# Mutating a nanobody against a TusA family sulfurtransferase

The target is a sulfurtransferase TusA family protein from Emcibacteraceae.

Target sequence: MSEEKRKIRELDVSGHKCPIPVLRLRKMLEISAPSSYIRVRATDEMTLLDIPHFCHQAGHALEQQTEESGFYIYLVRKSAKQNKSG

Starting nanobody, numbered sequentially: EVQLQASGGGFVQPGGSLRLSCAASGYTSSIKAVGWFRQAPGKEREFVSAILLGRRGTTYYADSVKGRFTISRDNSKNTVYLQMNSLRAEDTATYYCAPRSGGYDIKNPGSYAYWGQGTQVTVSS

Predicted complex (target, then binder):
């Protein structure tokens, strides 16, 4: 069965500081389909550490990480397997 | 594995100044922050200061050093500095710098995996 859903969701966490950007990303990923994409736009420089760390721990892919015009941009792909045994 | 080397320590009188350097064989794009920590004999390693290596260069300081210490990086981005002014006896410690590639706890020494050699700072009257 092919997925006909949105390919990339946008998450704008500009103006928010650690830990809010990661918490919002986690919440959006919880409701996202497996293998779907979220593009995160942030202004807090700490996200250079927090978002990659969260993606690694949660098993999601960080496919792009760029800086442009005072923003930090992340392309995150949700794991095909959402649930990590705890 | 990236090793950072701290240097520039020495003996100084109270009220004096020192500038510490933290150099790597290469600050790669994978290193996102550099932290300064210190450890006095018989005490746990404690956070001093950190700088994020993005374009903004956000800095952090322990309350005990705010207003006296300044963290910076050079124009070539090869070296991070810690300028220590108004030094006090309680600043006596071995100072370490350490890299970060990710994580939440940039101020927690337990969250750092790689420590280089430290540099001794001794402040004595």
């Amino acid at each position: 069965m092919s997925e006909e859903k949105r390919k990339i969701r946008e998450l704008d966490v500009s103006g928010h500081k650690c830990p809010i950007p990661v918490l919002r990303l986690r919440k959006m990923l919880e409701i996202s389909a497996p293998s779907s994409y979220i593009r995160v736009r942030a202004t807090d420089e700490m996200t250079l550490l927090d978002i990659p760390h969260f993606c690694h721990q949660a098993g999601h892919a960080l496919e792009q990480q760029t800086e442009e015009s005072g923003f930090y941009i992340y392309l995150v792909r949700k794991s095909a397997k959402q649930n990590k045994s705890g | 594995e990236v090793q950072l080397q701290a240097s520039g320590g020495g003996f100084v009188q109270p009220g004096g100044s020192l500038r510490l350097s933290c150099a790597a064989s290469g600050y790669t794009s994978s290193i996102k922050a550099v932290g300064w920590f210190r450890q006095a004999p018989g005490k746990e390693r404690e956070f001093v200061s950190a700088i994020l290596l993005g374009r903004r260069g956000t800095t952090y300081y322990a309350d005990s050093v705010k207003g006296r210490f300044t963290i910076s990086r050079d124009n070539s981005k090869n070296t991070v500095y810690l300028q220590m002014n108004s030094l006090r006896a309680e600043d006596t410690a071995t100072y370490y710098c350490a890299p970060r590639s990710g994580g939440y706890d940039i101020k927690n020494p337990g969250s750092y995996a790689y420590w280089g050699q430290g540099t001794q700072v001794t402040v004595s009257s």

All structures here are computed, and each mutation's effect is inferred from a prediction of the interface rather than measured.

## Gly54Leu

Predicted affinity rises with Gly54Leu, in the nanobody's CDR2. Glycine offers only a backbone hydrogen bond to the target's Glu45, whereas leucine rests against Glu45, Leu48 and Leu49, plausibly covering a greasy stretch of helix. Nearby, the nanobody's Arg56 gains contact with the target's Tyr72. This variant becomes the current lead.

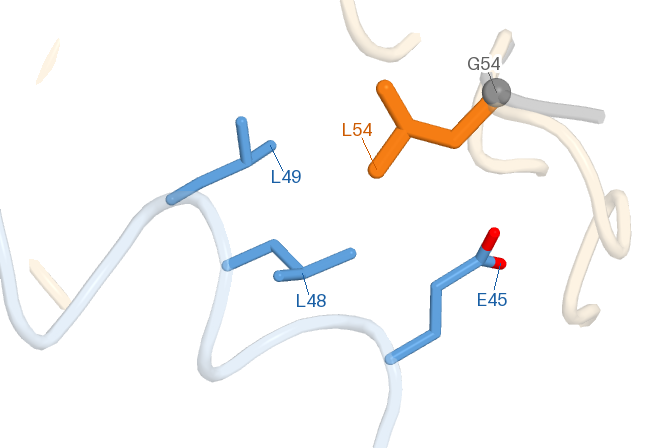
Gly54Leu beside Glu45, Leu48 and Leu49, with the old side chain gray, the new one orange and target residues blue. Only one of the repeated predictions is pictured each time, with dashes for its possible hydrogen bonds; the text follows the consensus of the predictions, so the two can differ.

## Tyr104Asn

With Tyr104Asn in CDR3, the nanobody is predicted to bind worse. The tyrosine lies against the target's Val22, Asp50, His53 and Phe54 and hydrogen-bonds to Gln57. Asparagine is probably too small and polar to replace that ring, though the variant's placement is too uncertain to tell.

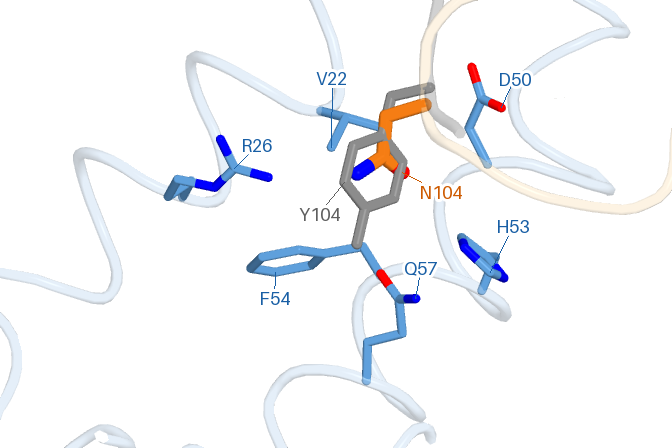
Tyr104Asn with the target's Val22, Arg26, Asp50, His53, Phe54 and Gln57.

## Gly103Tyr

Gly103Tyr, also in CDR3, makes predicted affinity fall sharply. The glycine only grazes the target's Asp50 and His53, and the variant has no reliable modelled arrangement. The loop may need glycine's compactness or flexibility here.

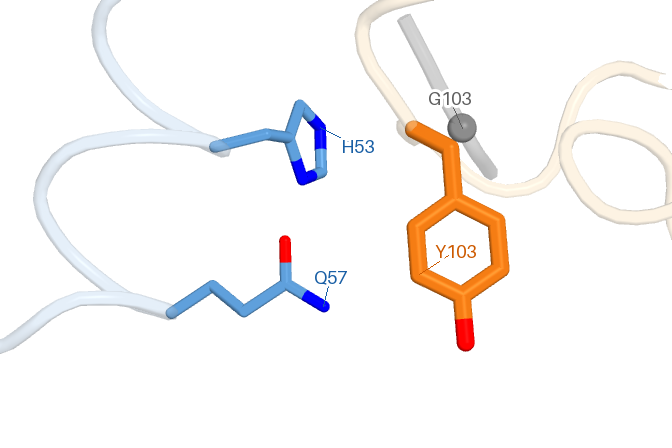
Gly103Tyr near the target's His53 and Gln57.

## Tyr104His

Predicted affinity falls with Tyr104His. Histidine keeps the target's Val22 and Asp50 and adds Leu23, but gives up His53, Phe54 and the hydrogen bond to Gln57. A smaller, more polar ring seems to cover this partly hydrophobic patch less well.

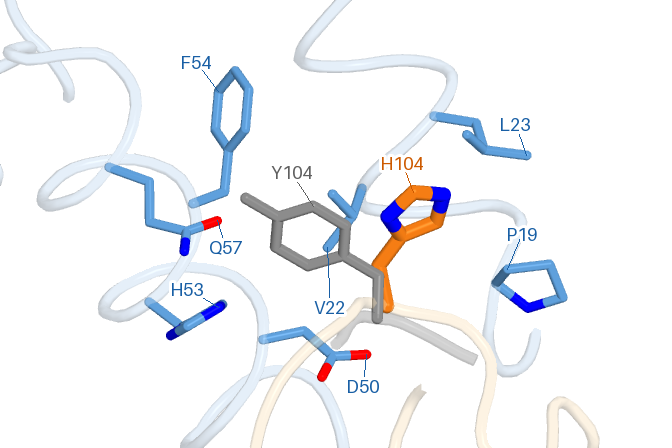
Tyr104His among target residues including Val22, Leu23, Asp50 and Phe54.

## Arg100Pro

Arg100Pro in CDR3 leaves predicted affinity about the same. Arginine touches the target's Met46 and Leu49 and forms a salt bridge with Asp50, while proline makes no consistent contact. The contacts don't explain why losing so much costs so little. The current lead keeps its arginine.

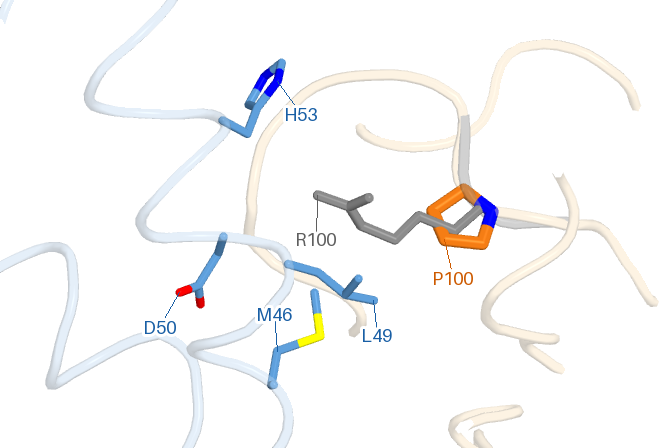
Arg100Pro with the target's Met46, Leu49, Asp50 and His53.

## Lys32Ile

The CDR1 variant Lys32Ile is predicted to bind much worse. Lysine lies against the target's Leu49, and with isoleucine the model cannot place the nanobody convincingly. Isoleucine might look like a natural partner for leucine, but lysine's reach or charge may matter more.

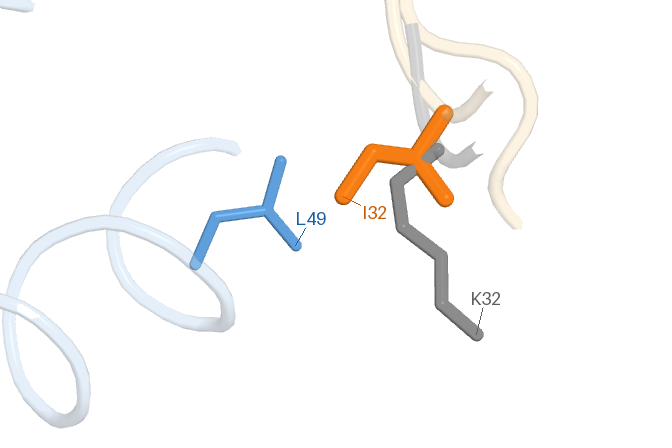
Lys32Ile next to the target's Leu49.

## Leu52Tyr

Leu52Tyr in CDR2 raises predicted affinity. Leucine contacts the target's Glu45 and Met46, and the larger tyrosine extends to Leu49 as well. Its neighbors adjust: the nanobody's Arg56 gains a salt bridge with Glu45, while Leu54 loses its packing. The benefit may therefore come from the loop resettling as much as from the ring. This is now the current lead.

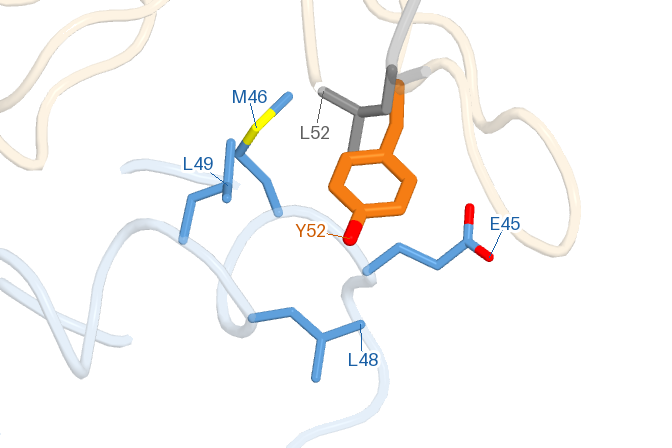
Leu52Tyr with the target's Glu45, Met46, Leu48 and Leu49.

## Tyr52Thr

At the same position, Tyr52Thr is predicted to bind better. Threonine gives up the target's Leu49 but stays against Glu45 and Met46, and adds a hydrogen bond to Glu45. The nanobody's Leu54 also regains Glu45 and Leu48. A small hydroxyl side chain seems to satisfy the glutamate while leaving its neighbor room. The variant, carrying Thr52 and Leu54, takes over as the current lead.

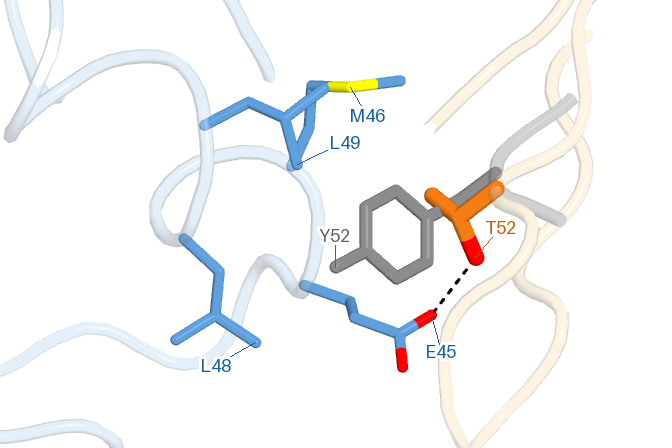
Tyr52Thr beside the target's Glu45, Met46, Leu48 and Leu49.

## Tyr104Lys

Predicted affinity drops steeply with Tyr104Lys. In the current lead, this CDR3 tyrosine contacts the target's Val22, Leu23, Asp50 and Phe54 and hydrogen-bonds to Arg26. Lysine loses all of that and merely brushes Cys18. As with asparagine and histidine, the likely problem is the loss of a broad, mostly nonpolar ring, and a positive charge near Arg26 may add to it.

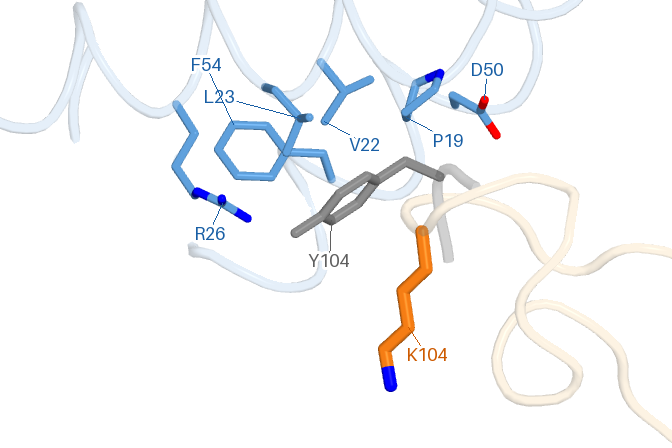
Tyr104Lys with target residues including Val22, Leu23, Arg26, Asp50 and Phe54.

## Leu54Arg

Leu54Arg, back in CDR2, is predicted to bind far worse. Arginine still touches the target's Glu45, but forms no salt bridge and loses leucine's contact with Leu48. The nanobody's Arg56 and Thr58 also lose hydrogen bonds, to Tyr72 and Glu45 respectively. Despite the nearby acid, this position appears to prefer a hydrophobic side chain.

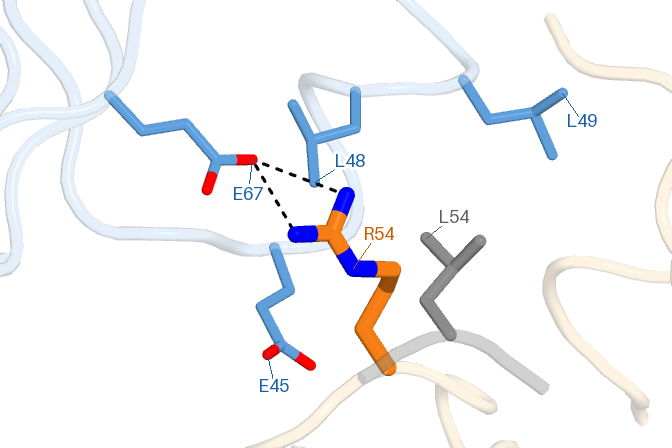
Leu54Arg near the target's Glu45, Leu48, Leu49 and Glu67.

## Gly103Pro

Gly103Pro brings a large fall in predicted affinity. In the current lead, glycine's backbone hydrogen-bonds to the target's His53, and proline replaces that bond with simple packing. Over in CDR2, Thr52 and Leu54 lose some target contacts too. Together with the tyrosine variant, this suggests that CDR3 needs a small, flexible residue here.

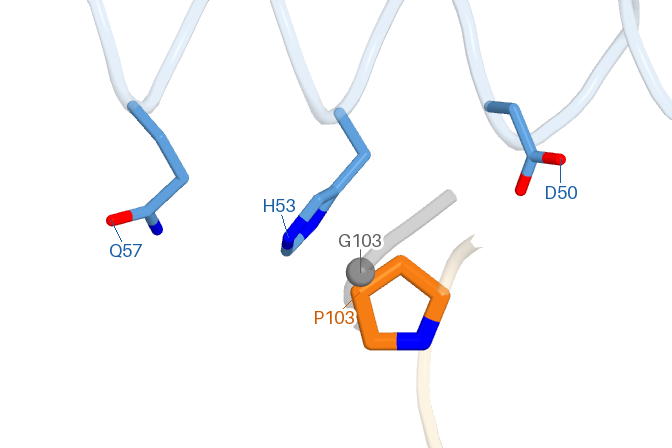
Gly103Pro with the target's Asp50, His53 and Gln57.

## Arg56Glu

Reversing a CDR2 charge with Arg56Glu lowers predicted affinity greatly. Arginine forms a salt bridge with the target's Glu67, hydrogen-bonds to the backbones of Thr43 and Gly70, and both touches and hydrogen-bonds to Tyr72. Glutamate keeps only the packing and backbone hydrogen bond with Glu45. It also puts a negative charge near Glu45 and Glu67, which probably repel it.

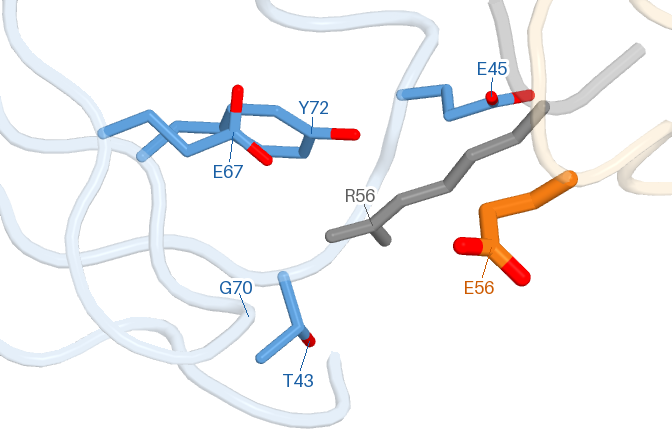
Arg56Glu among the target's Thr43, Glu45, Glu67, Gly70 and Tyr72.

## Arg56Tyr

With Arg56Tyr, predicted affinity is essentially unchanged. Tyrosine loses the same contacts as glutamate and keeps the same ones with the target's Glu45. Arginine's network therefore looks dispensable, and glutamate's penalty more likely comes from its charge. Arg56 stays in the current lead.

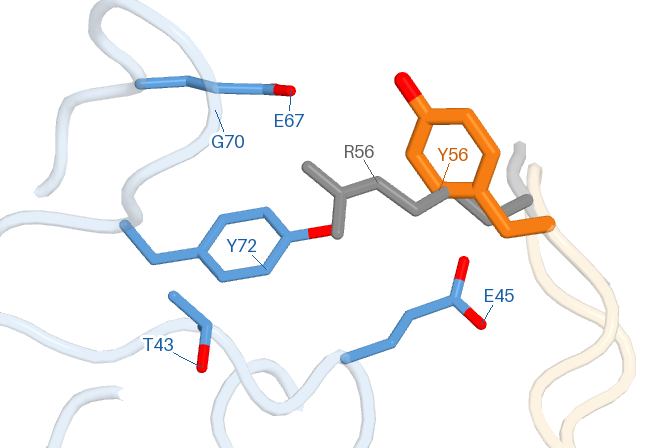
Arg56Tyr among the target's Thr43, Glu45, Glu67, Gly70 and Tyr72.

## Ala33Leu

The nanobody is predicted to bind much worse with Ala33Leu in CDR1. Both side chains touch the target's Met46, but with leucine, the nanobody's Thr52 loses its packing against Glu45, Tyr60 its hydrogen bond to the Met46 backbone, and Arg100 its contact with Leu49. The extra bulk may push the surrounding residues out of place.

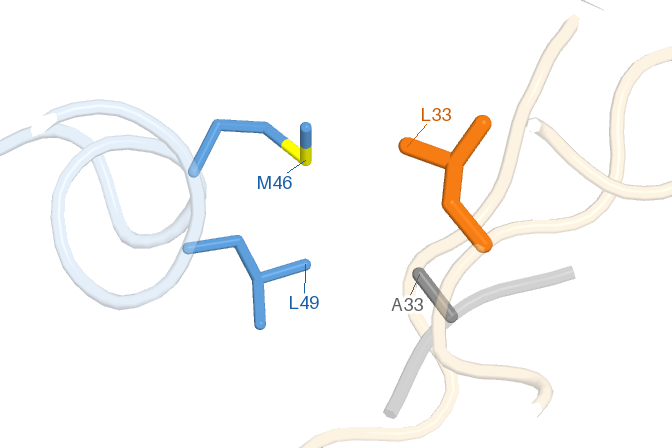
Ala33Leu beside the target's Met46 and Leu49.

## Thr52Lys

Predicted affinity falls a long way with Thr52Lys. The CDR2 threonine hydrogen-bonds to the target's Glu45 and nestles against Met46, while the lysine variant yields no trustworthy complex. Size alone is an unlikely cause, since tyrosine was accommodated. A charged group may be hard to bury here, even beside a glutamate.

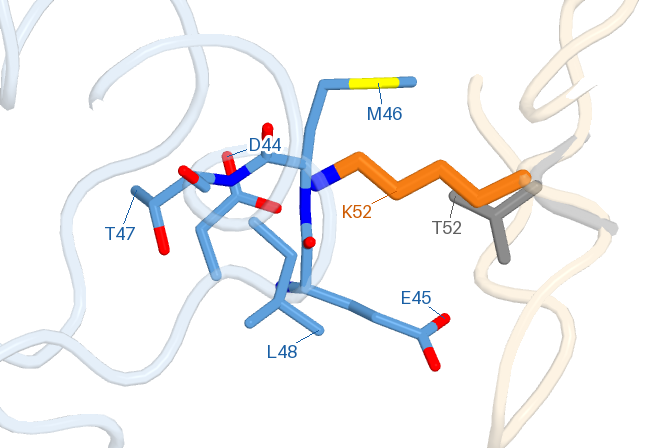
Thr52Lys, overlaid on the current lead's pose, with the target's Asp44, Glu45, Met46, Thr47 and Leu48.

## Leu54Gly

Restoring the original residue with Leu54Gly cuts predicted affinity sharply. Leucine's packing against the target's Glu45 and Leu48 gives way to a backbone hydrogen bond with Glu45. The nanobody's Thr58 and Tyr60 also lose hydrogen bonds, to Glu45 and Met46 respectively. Leucine thus still matters alongside Thr52, perhaps by steadying the whole loop.

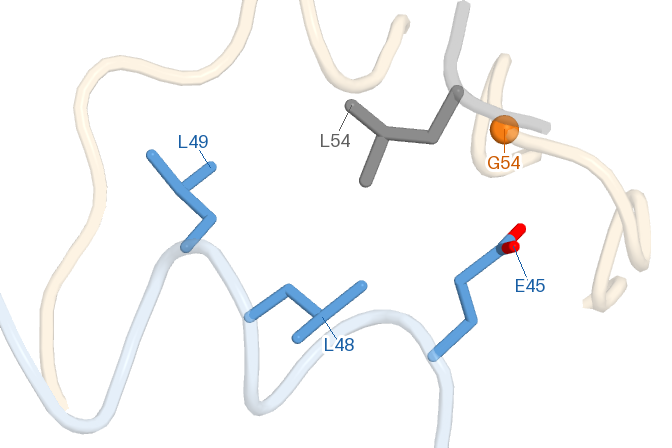
Leu54Gly with the target's Glu45, Leu48 and Leu49.

## Asp105Gly

The CDR3 variant Asp105Gly is predicted to bind worse. Aspartate leans on the target's Pro19, which glycine hardly reaches. Next door, the nanobody's Tyr104 loses its hydrogen bond to Arg26 and its contact with Asp50, so the aspartate may help hold that ring in position. The current lead is retained.

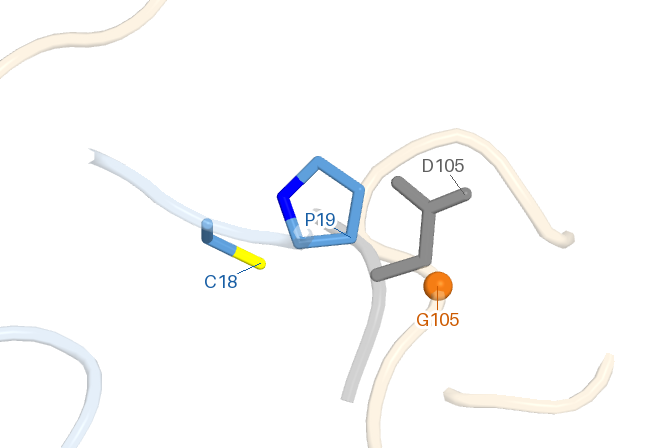
Asp105Gly near the target's Cys18 and Pro19.

## The final design

The best design carries Gly54Leu and Leu52Thr, the latter reached by way of tyrosine. It is predicted to bind far better than the starting nanobody, although confidence in its modelled interface is only moderate.

Final sequence: EVQLQASGGGFVQPGGSLRLSCAASGYTSSIKAVGWFRQAPGKEREFVSAITLLRRGTTYYADSVKGRFTISRDNSKNTVYLQMNSLRAEDTATYYCAPRSGGYDIKNPGSYAYWGQGTQVTVSS

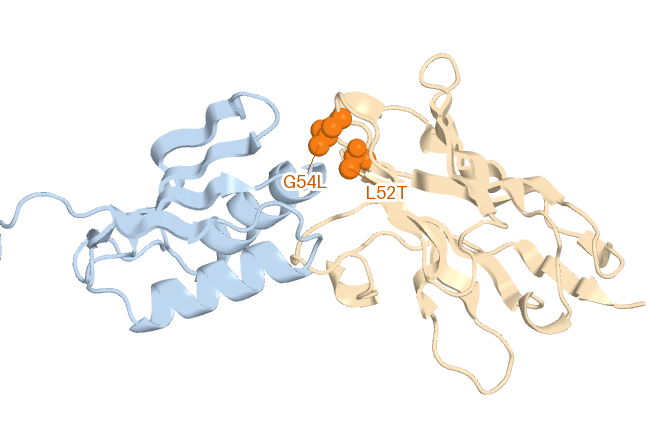
The final complex, with the target pale blue, the nanobody pale orange and the side chains that differ from the start as orange spheres.

## What this target wants from a binder

The predictions favor a close fit around the target's Glu45, Met46, Leu48 and Leu49. CDR2 supplies much of it, with hydrogen bonds to Glu45 from residues 55 to 58, a small hydroxyl side chain at 52 and a hydrophobic leucine at 54. In CDR1, they favor keeping lysine at 32 and a small residue at 33.

A second patch, formed by the target's Val22, Leu23, Asp50 and Phe54, is best served in these models by the nanobody's Tyr104, flanked by a flexible Gly103 and by Asp105. Positions 56 and 100 look more forgiving: tyrosine is tolerated at 56, as was proline at 100 in an earlier lead.

The predictions argue against positive charges at nanobody positions 52, 54 and 104, a negative charge at 56, added bulk at 33 or 103, and smaller polar substitutes for Tyr104.